# Tuning a nanobody against a ParB/Sulfiredoxin domain-containing protein

The starting design is a nanobody that sits against a helix of a ParB/Sulfiredoxin domain-containing protein from Candidatus Shapirobacteria. All structures and binding outcomes here are computational predictions, with nothing measured.

Target sequence: MTERMVKLDKNVIFPTGYPRKESSINVGRVTRLEDLSLWDIMVDDIDGLLFVFEGNHRVGRALELAEGQEIPLDVERVSFQRKAEILAFQDKMANNGIRNYPDFIQRMQQLRKEK

Starting nanobody: QVQLVESGGGSVQAGGSLRLSCAASGNTASIYVAGWFRQAPGKEREGVAALSYSRGTTYYADSVKGRFTVSLDNAKNTVYLQMNSLKPEDTALYYCAAITVLPGADRYYEFVIWYWGQGTQVTVSA

Here is the predicted structure of the unmutated complex.
């Protein structure tokens, strides 16, 4: 696993989980990128696309705050087996309306507005 | 809940072709990805090809790109591996695999379940 400076780009970085209400609210309290904890954000690199293994809500918030800026991420090349698992879960997420970070972010915003 | 049965293995001379079949039964509606792995004597099992059921996306090991094609026949619940331009290095026991994801899973690594067939032998002679 290698730390790299990665451009925040919603066409390159993809979530691998569903937004949760408490996490969505918690990251929403952070209003500046430099105040966001970027520790332990890990991504899997599949043919130049980055799938977030850990830190889904924080990456979503970073994209909301400062798309186009670079942040440090721990990047890992993954086995064929891991690629197949990510592909399967991405299909499940897409079937449930979360295809990409724009969808993930929209859901986070909705969850923050609920009672 | 898912059963997988491979067929189509056999012996062939280098340059030849074979088509492997993997018939799935049981709760096949829960399958999101299916694919092929292989294991040669004295080597670790390696991935060969995978296919997404809903999007049709395919992924191949570098060693088989351009020679092997994975495909799906939904009506028959069968995944195929068309193997062309076979080499002695392709000799292995070939396994079909399928991946399901349980309802309620929040992360891909918590509730991903693999099912495996028992394998079909492919032997390529020089």
């Amino acid at each position: 696993m290698t730390e790299r400076m990665v451009k925040l780009d919603k066409n390159v970085i993809f979530p691998t989980g569903y937004p949760r209400k408490e996490s969505s609210i918690n990251v929403g309290r952070v209003t500046r990128l430099e105040d966001l904890s970027l520790w332990d954000i890990m991504v899997d690199d599949i043919d130049g696309l980055l799938f977030v293994f850990e830190g889904n809500h924080r990456v979503g918030r970073a994209l909301e705050l400062a798309e186009g800026q670079e942040i440090p991420l721990d990047v890992e090349r993954v086995s064929f087996q891991r690629k197949a698992e990510i592909l399967a879960f991405q299909d499940k997420m897409a079937n449930n309306g979360i295809r990409n970070y724009p969808d993930f972010i929209q859901r986070m915003q909705q969850l923050r507005k609920e009672k | 809940q898912v059963q997988l049965v491979e067929s189509g293995g056999g012996s062939v001379q280098a340059g030849g072709s074979l088509r492997l079949s993997c018939a799935a039964s049981g709760n096949t509606a829960s399958i999101y990805v299916a694919g092929w792995f292989r294991q040669a004597p004295g080597k670790e099992r390696e991935g060969v090809a995978a296919l997404s059921y809903s999007r049709g996306t395919t992924y191949y090991a570098d060693s088989v790109k351009g020679r092997f094609t994975v495909s799906l026949d939904n009506a028959k619940n069968t995944v195929y591996l068309q193997m062309n331009s076979l080499k002695p290095e392709d000799t292995a026991l070939y396994y079909c695999a399928a991946i399901t994801v349980l309802p309620g899973a929040d992360r891909y690594y918590e509730f991903v379940i693999w099912y495996w067939g028992q394998g079909t032998q492919v032997t390529v002679s020089a």

Numbering is sequential along each chain, without an antibody scheme. The target helix runs from F80 to about N95. Binder F37, A50 and Y59 gather around target F80, while binder Y32, V33, I99, V101 and W114 cover the face from target Q81 to K92. Binder S52 and S54 hydrogen-bond to target D91, and binder Y108 and Y109 reach a neighbouring patch around target F53.

Each design modifies the incumbent, the best so far, and its replacements carry forward only if it ranks higher.

## D106Y

D106Y leaves the ranking essentially unchanged. This CDR3 aspartate only grazes target F89 and the loop around T16, and tyrosine makes similarly faint contact despite its size.

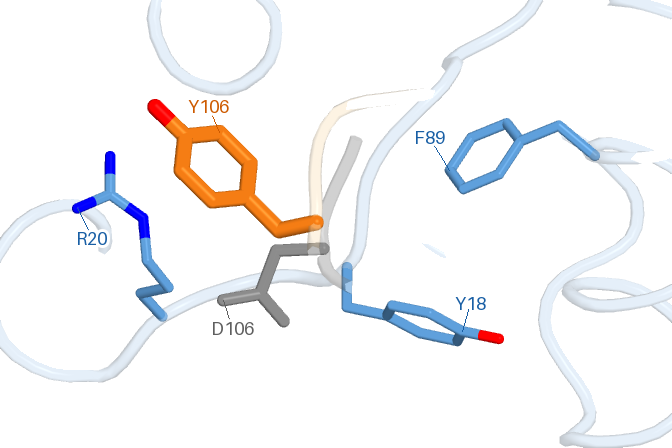
D106Y near target Y18, R20 and F89, with the old side chain gray, the new one orange and target residues blue. Only one of the repeated predictions is pictured each time, with dashes for its possible hydrogen bonds; only those that persist from model to model count as bonds in the text.

## A105T

A105T ranks higher and becomes the incumbent. The CDR3 alanine brushes target Y18, F89 and K92, whereas threonine has no consistent partner. Binder Y109 gains packing on target F89, but binder S52 and Y108 lose hydrogen bonds. These contacts do not readily explain the gain.

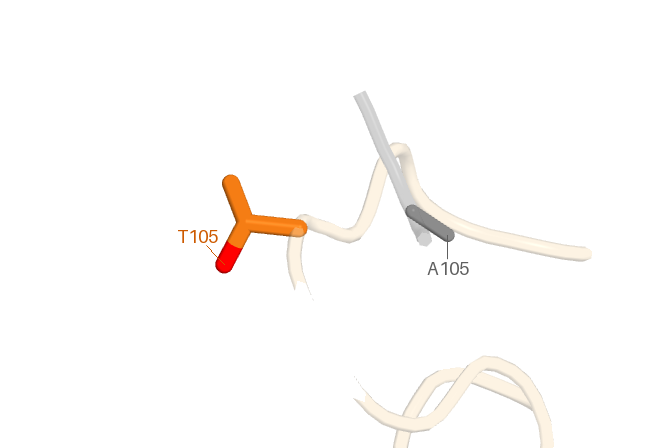
A105T, with the old binder overlaid on the new pose and no target residue near enough to draw.

## S52Y, P103Q and Y109E

The design with S52Y, P103Q and Y109E is predicted to bind far worse. Binder Y52 packs against target A84 and L87, but the adjacent CDR2 backbone loses its hydrogen bonds to target D91. In CDR3, Q103 finds no lasting contact, and E109 trades packing on target F53, R82 and F89 for a salt bridge to R82. Losing that nonpolar cover may be costly, though no replacement is isolated.

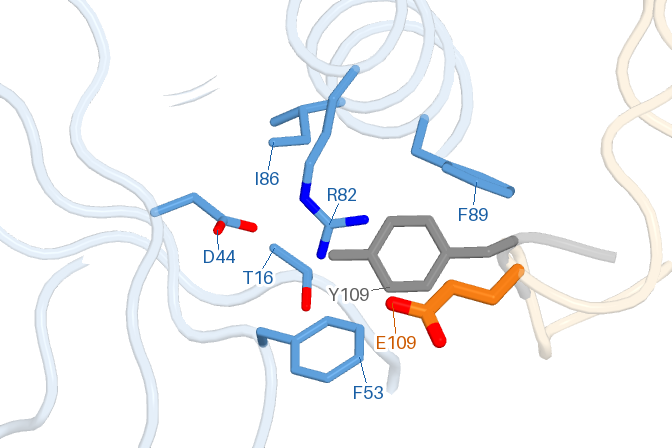
Y109E among target D44, F53, R82 and F89.

## Y32K, L102E and T105W

The combination of Y32K, L102E and T105W is predicted to be harmless but brings no gain. In CDR1, lysine preserves tyrosine's packing on target A88, D91 and K92, plausibly through its long aliphatic stem. Neither new CDR3 residue holds a steady contact.

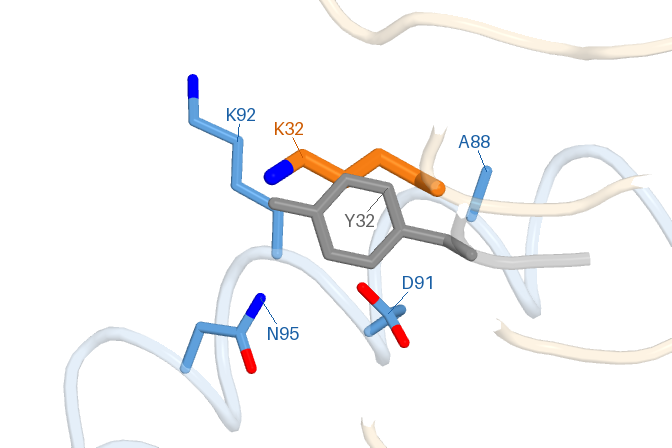
Y32K beside target A88, D91, K92 and N95.

## V33I, R55S and P103W

With V33I, R55S and P103W, the design underperforms in silico. Binder R55 hydrogen-bonds to target Q90, D91 and the R99 backbone, while serine merely skims D91. Binder I33 loses target A84, and binder W103 picks up target Y18. The weakened CDR2 network is a plausible cause, but the three effects cannot be separated.

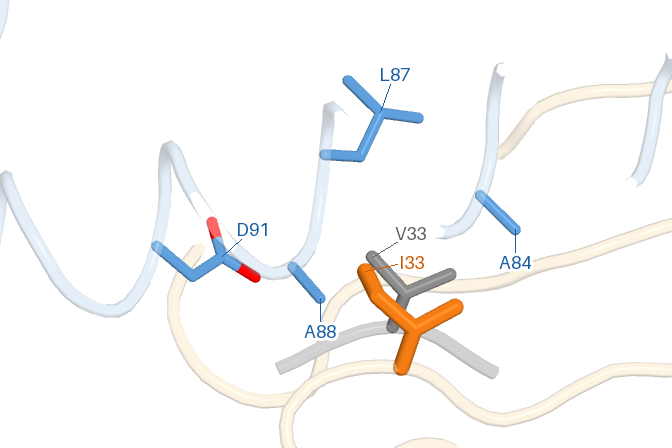
V33I facing target A84, L87, A88 and D91.

## Y32W

Y32W ranks about level with the incumbent. The larger ring keeps target A88, D91 and K92 and extends to N95, while the CDR2 hydrogen bonds to D91 rearrange. There seems to be room for bulk here, with little reward.

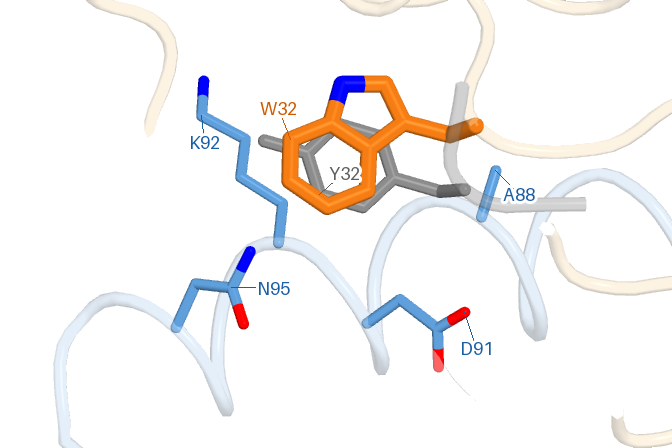
Y32W against target A88, D91, K92 and N95.

## R55K, Y59G and Y108F

The design carrying R55K, Y59G and Y108F ranks far lower. It cannot be placed reliably on the target, so its contacts are unknown. Chemically, it changes the arginine that bonds to target Q90, removes the ring covering target F80 and K83, and deletes a CDR3 hydroxyl. Any of these could contribute.

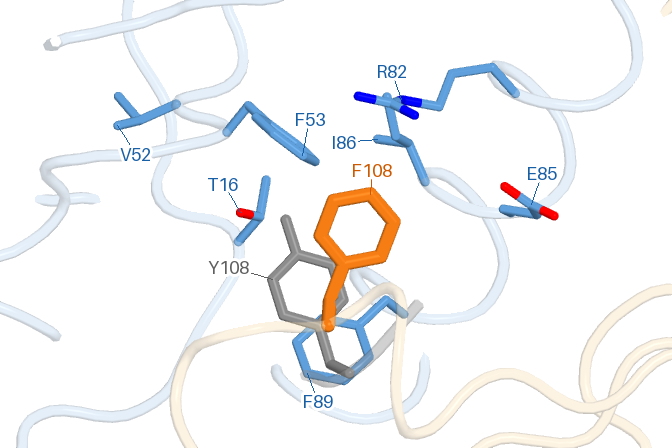
Y108F with target T16, F53, R82, I86 and F89.

## L102I

L102I is predicted to bind about as well as the incumbent. Both isomers make only glancing contact with target K92, so branching at this CDR3 position probably matters little.

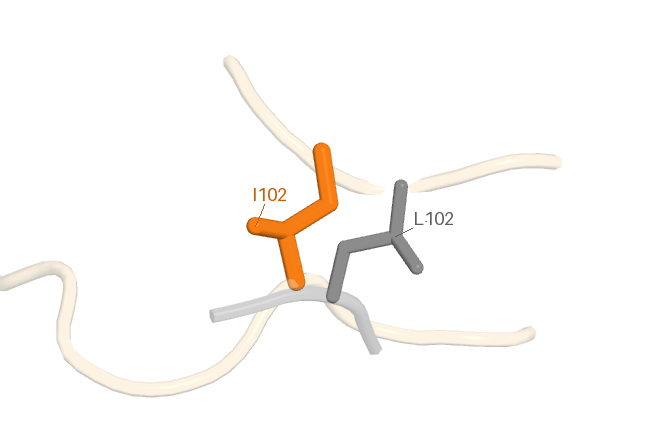
L102I, with no target residue close enough to show.

## V101I, L102P and Y109M

V101I, L102P and Y109M jointly outperform the incumbent in silico, and all three carry forward. Binder I101 brings an extra carbon to the same target A88, F89 and K92, and binder P102 stays peripheral. Binder M109 keeps target F53 and R82 but releases F89, while its neighbour Y108 gains packing on F53. Snugger packing or a proline-stiffened CDR3 could be responsible, so the credit belongs to the set.

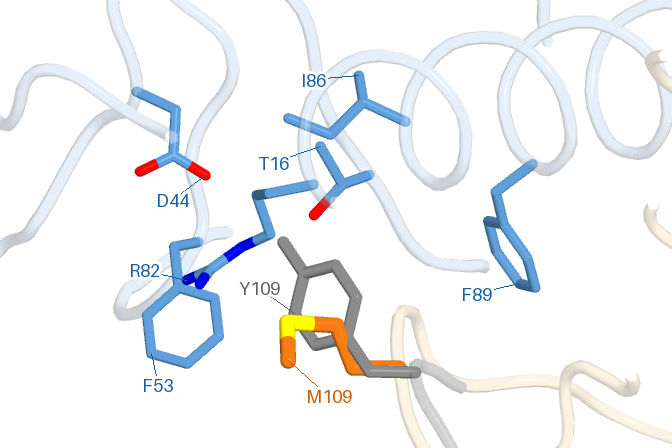
Y109M among target F53, R82, I86 and F89.

## S54R

S54R makes no real difference to predicted binding. In CDR2, arginine adds a salt bridge to target D91 and packs against target N95, to which serine was hydrogen-bonded. Binder Y108 meanwhile loses its bond to target R82 and its packing on F89, which may cancel any benefit.

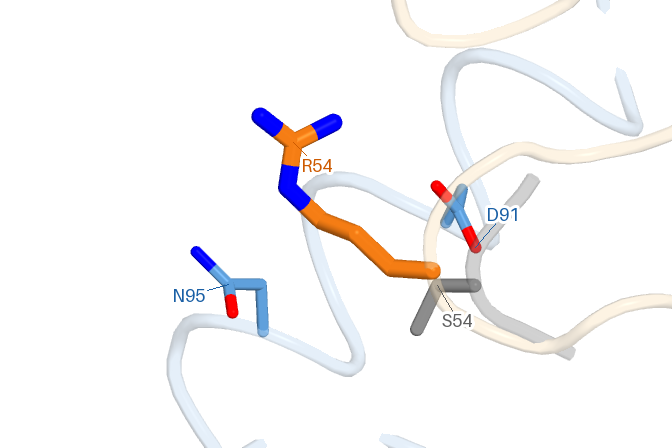
S54R beside target D91 and N95.

## Y32P

Y32P is predicted to be harmful. Proline retains target A88 and D91 but no longer packs against K92, and the CDR2 hydrogen bonds shift. Its short reach, or its constraint on the CDR1 backbone, may be the problem.

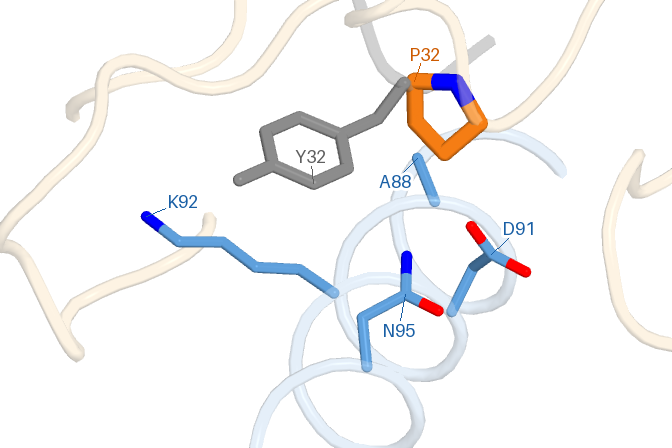
Y32P near target A88, D91, K92 and N95.

## Y59Q

With Y59Q, the ranking holds about steady. Glutamine still lies against target F80 and K83, exchanging tyrosine's hydrogen bond to K83 for bonds to the target backbone at F80 and A84. These may compensate for the missing ring.

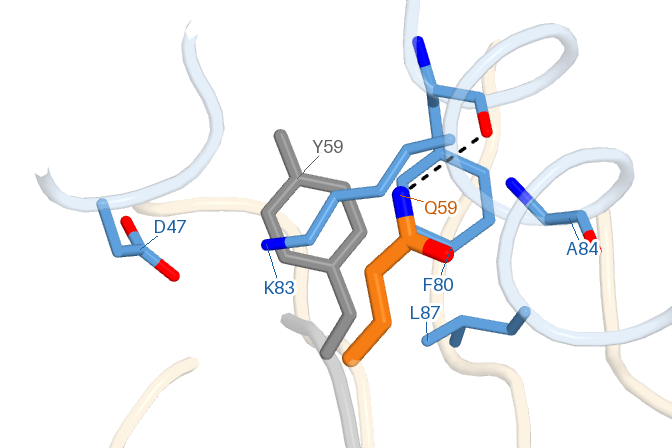
Y59Q alongside target F80, K83, A84 and L87.

## I99Y

I99Y underperforms by a wide margin in silico. This CDR3 isoleucine rests on target A84, E85 and A88. Tyrosine loses A84, binder Y32 loses target A88 and D91, and binder V33 loses target L87. The ring is probably too large for the close fit over these alanines and displaces CDR1.

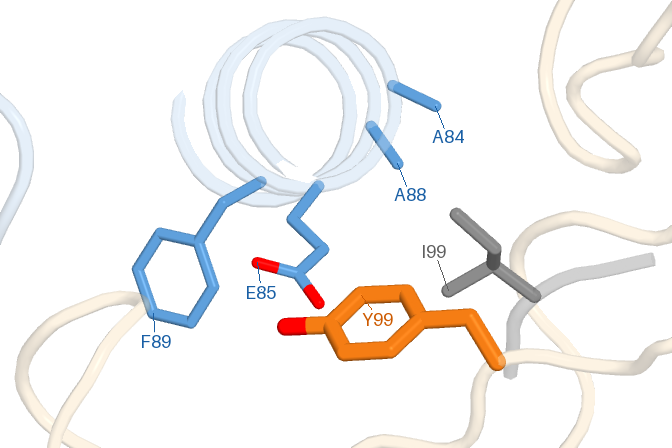
I99Y over target A84, E85, A88 and F89.

## I101A

With I101A, predicted binding is worse. Isoleucine spans target A88, F89 and K92, but alanine reaches only K92, presumably leaving a hydrophobic patch underfilled.

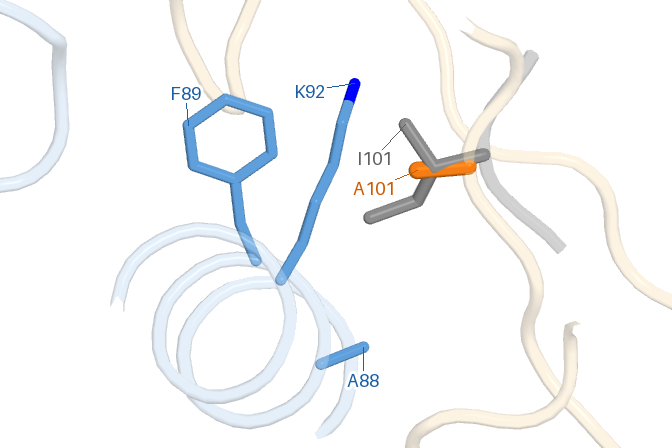
I101A opposite target A88, F89 and K92.

## T57M

T57M is predicted to be harmless, and the incumbent stays. Either side chain leans on target L87 from CDR2, and methionine's extra length finds no new partner.

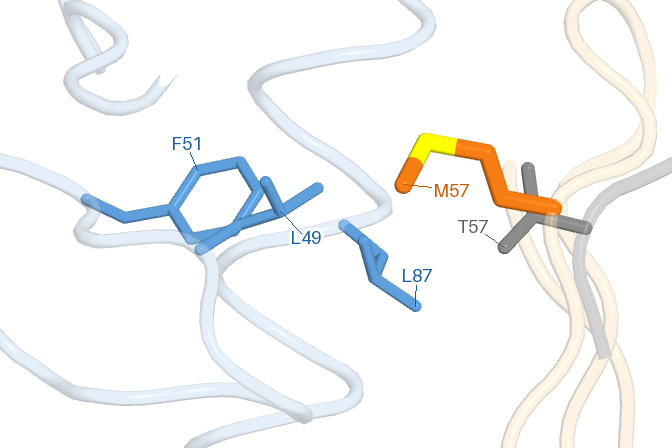
T57M near target L49, F51 and L87.

## Y32D

Y32D ranks lower. Aspartate forms a salt bridge with target K92 but keeps packing only on A88, and CDR2 loses its backbone bonds to target D91. The ion pair apparently cannot repay those losses, and repulsion from D91 may add to the cost.

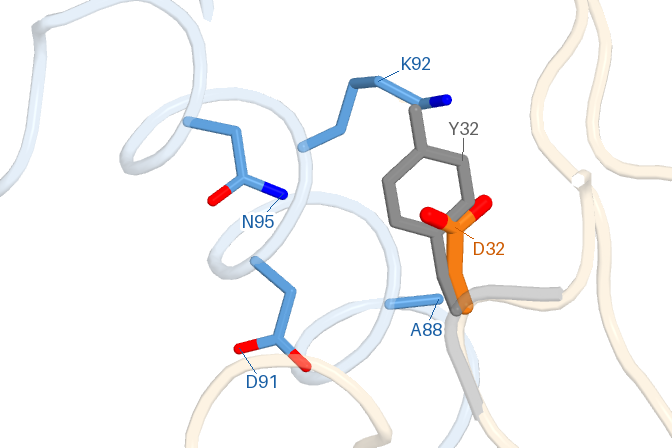
Y32D next to target A88, D91, K92 and N95.

## S52R

S52R is predicted to bind better and becomes the incumbent. Serine offers a hydrogen bond to target D91, whereas arginine forms a salt bridge with it and also packs on target L87. Binder R55 pairs with D91 too, although CDR2 backbone bonds to it disappear. Arginine's long stem and charged tip seem well suited to a leucine beside an acid.

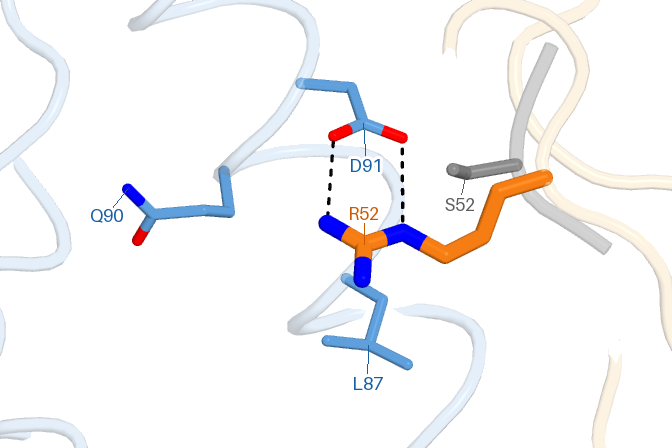
S52R with target L87, Q90 and D91.

## Y59F

Y59F is predicted to be helpful and is kept. The ring still covers target F80, K83, A84 and L87, giving up the hydrogen bond to the A84 backbone, and binder M109 gains packing on target F53. The hydroxyl may cost more to bury than its bond returns, though glutamine shows that polarity is tolerated here.

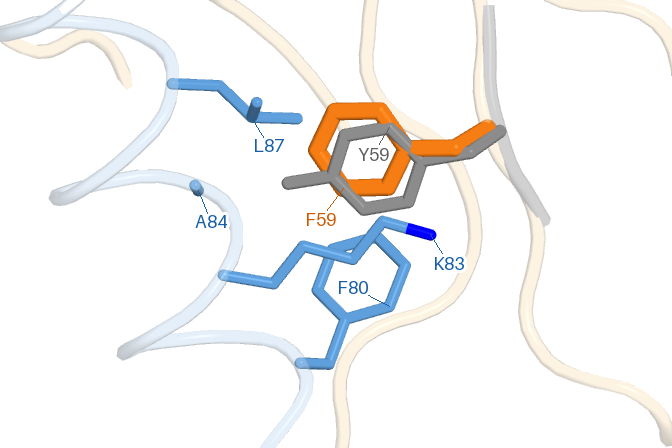
Y59F against target F80, K83, A84 and L87.

## The resulting nanobody

The best design combines S52R, Y59F, V101I, L102P, A105T and Y109M. It ranks far higher than the start, and its interface is modelled with confidence.

Final sequence: QVQLVESGGGSVQAGGSLRLSCAASGNTASIYVAGWFRQAPGKEREGVAALRYSRGTTFYADSVKGRFTVSLDNAKNTVYLQMNSLKPEDTALYYCAAITIPPGTDRYMEFVIWYWGQGTQVTVSA

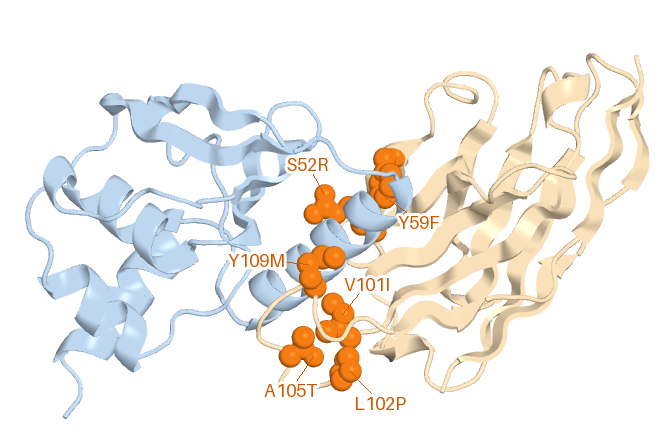
The whole final complex, with the target pale blue, the binder pale orange and side chains that differ from the start as orange spheres.

## What this target wants from a binder

The predictions favor closely fitted hydrophobic side chains along the target helix. That means phenylalanine at binder 59 over target F80 to L87, isoleucine at binder 99 over target A84 and A88, and a branched aliphatic residue at binder 101 that reaches target F89. Binder 32 accepts tyrosine, tryptophan or, in combination, lysine, all of which span target A88, D91 and K92.

Around target D91, the predictions favor arginine at binder 52, with binder R55 retained. Near target F53, the best model uses binder Y108 and M109, though neither position is varied alone. Binder F37 and W114 also pack on the helix but go untested.

The replacements predicted to be worth avoiding are tyrosine at binder 99, alanine at 101, and proline or aspartate at 32. A new salt bridge is not enough by itself: in these models it is neutral at binder 54, accompanies a lower rank where packing is sacrificed at 32 or (alongside other replacements) at 109, and appears to help at 52, where it comes with added hydrophobic contact.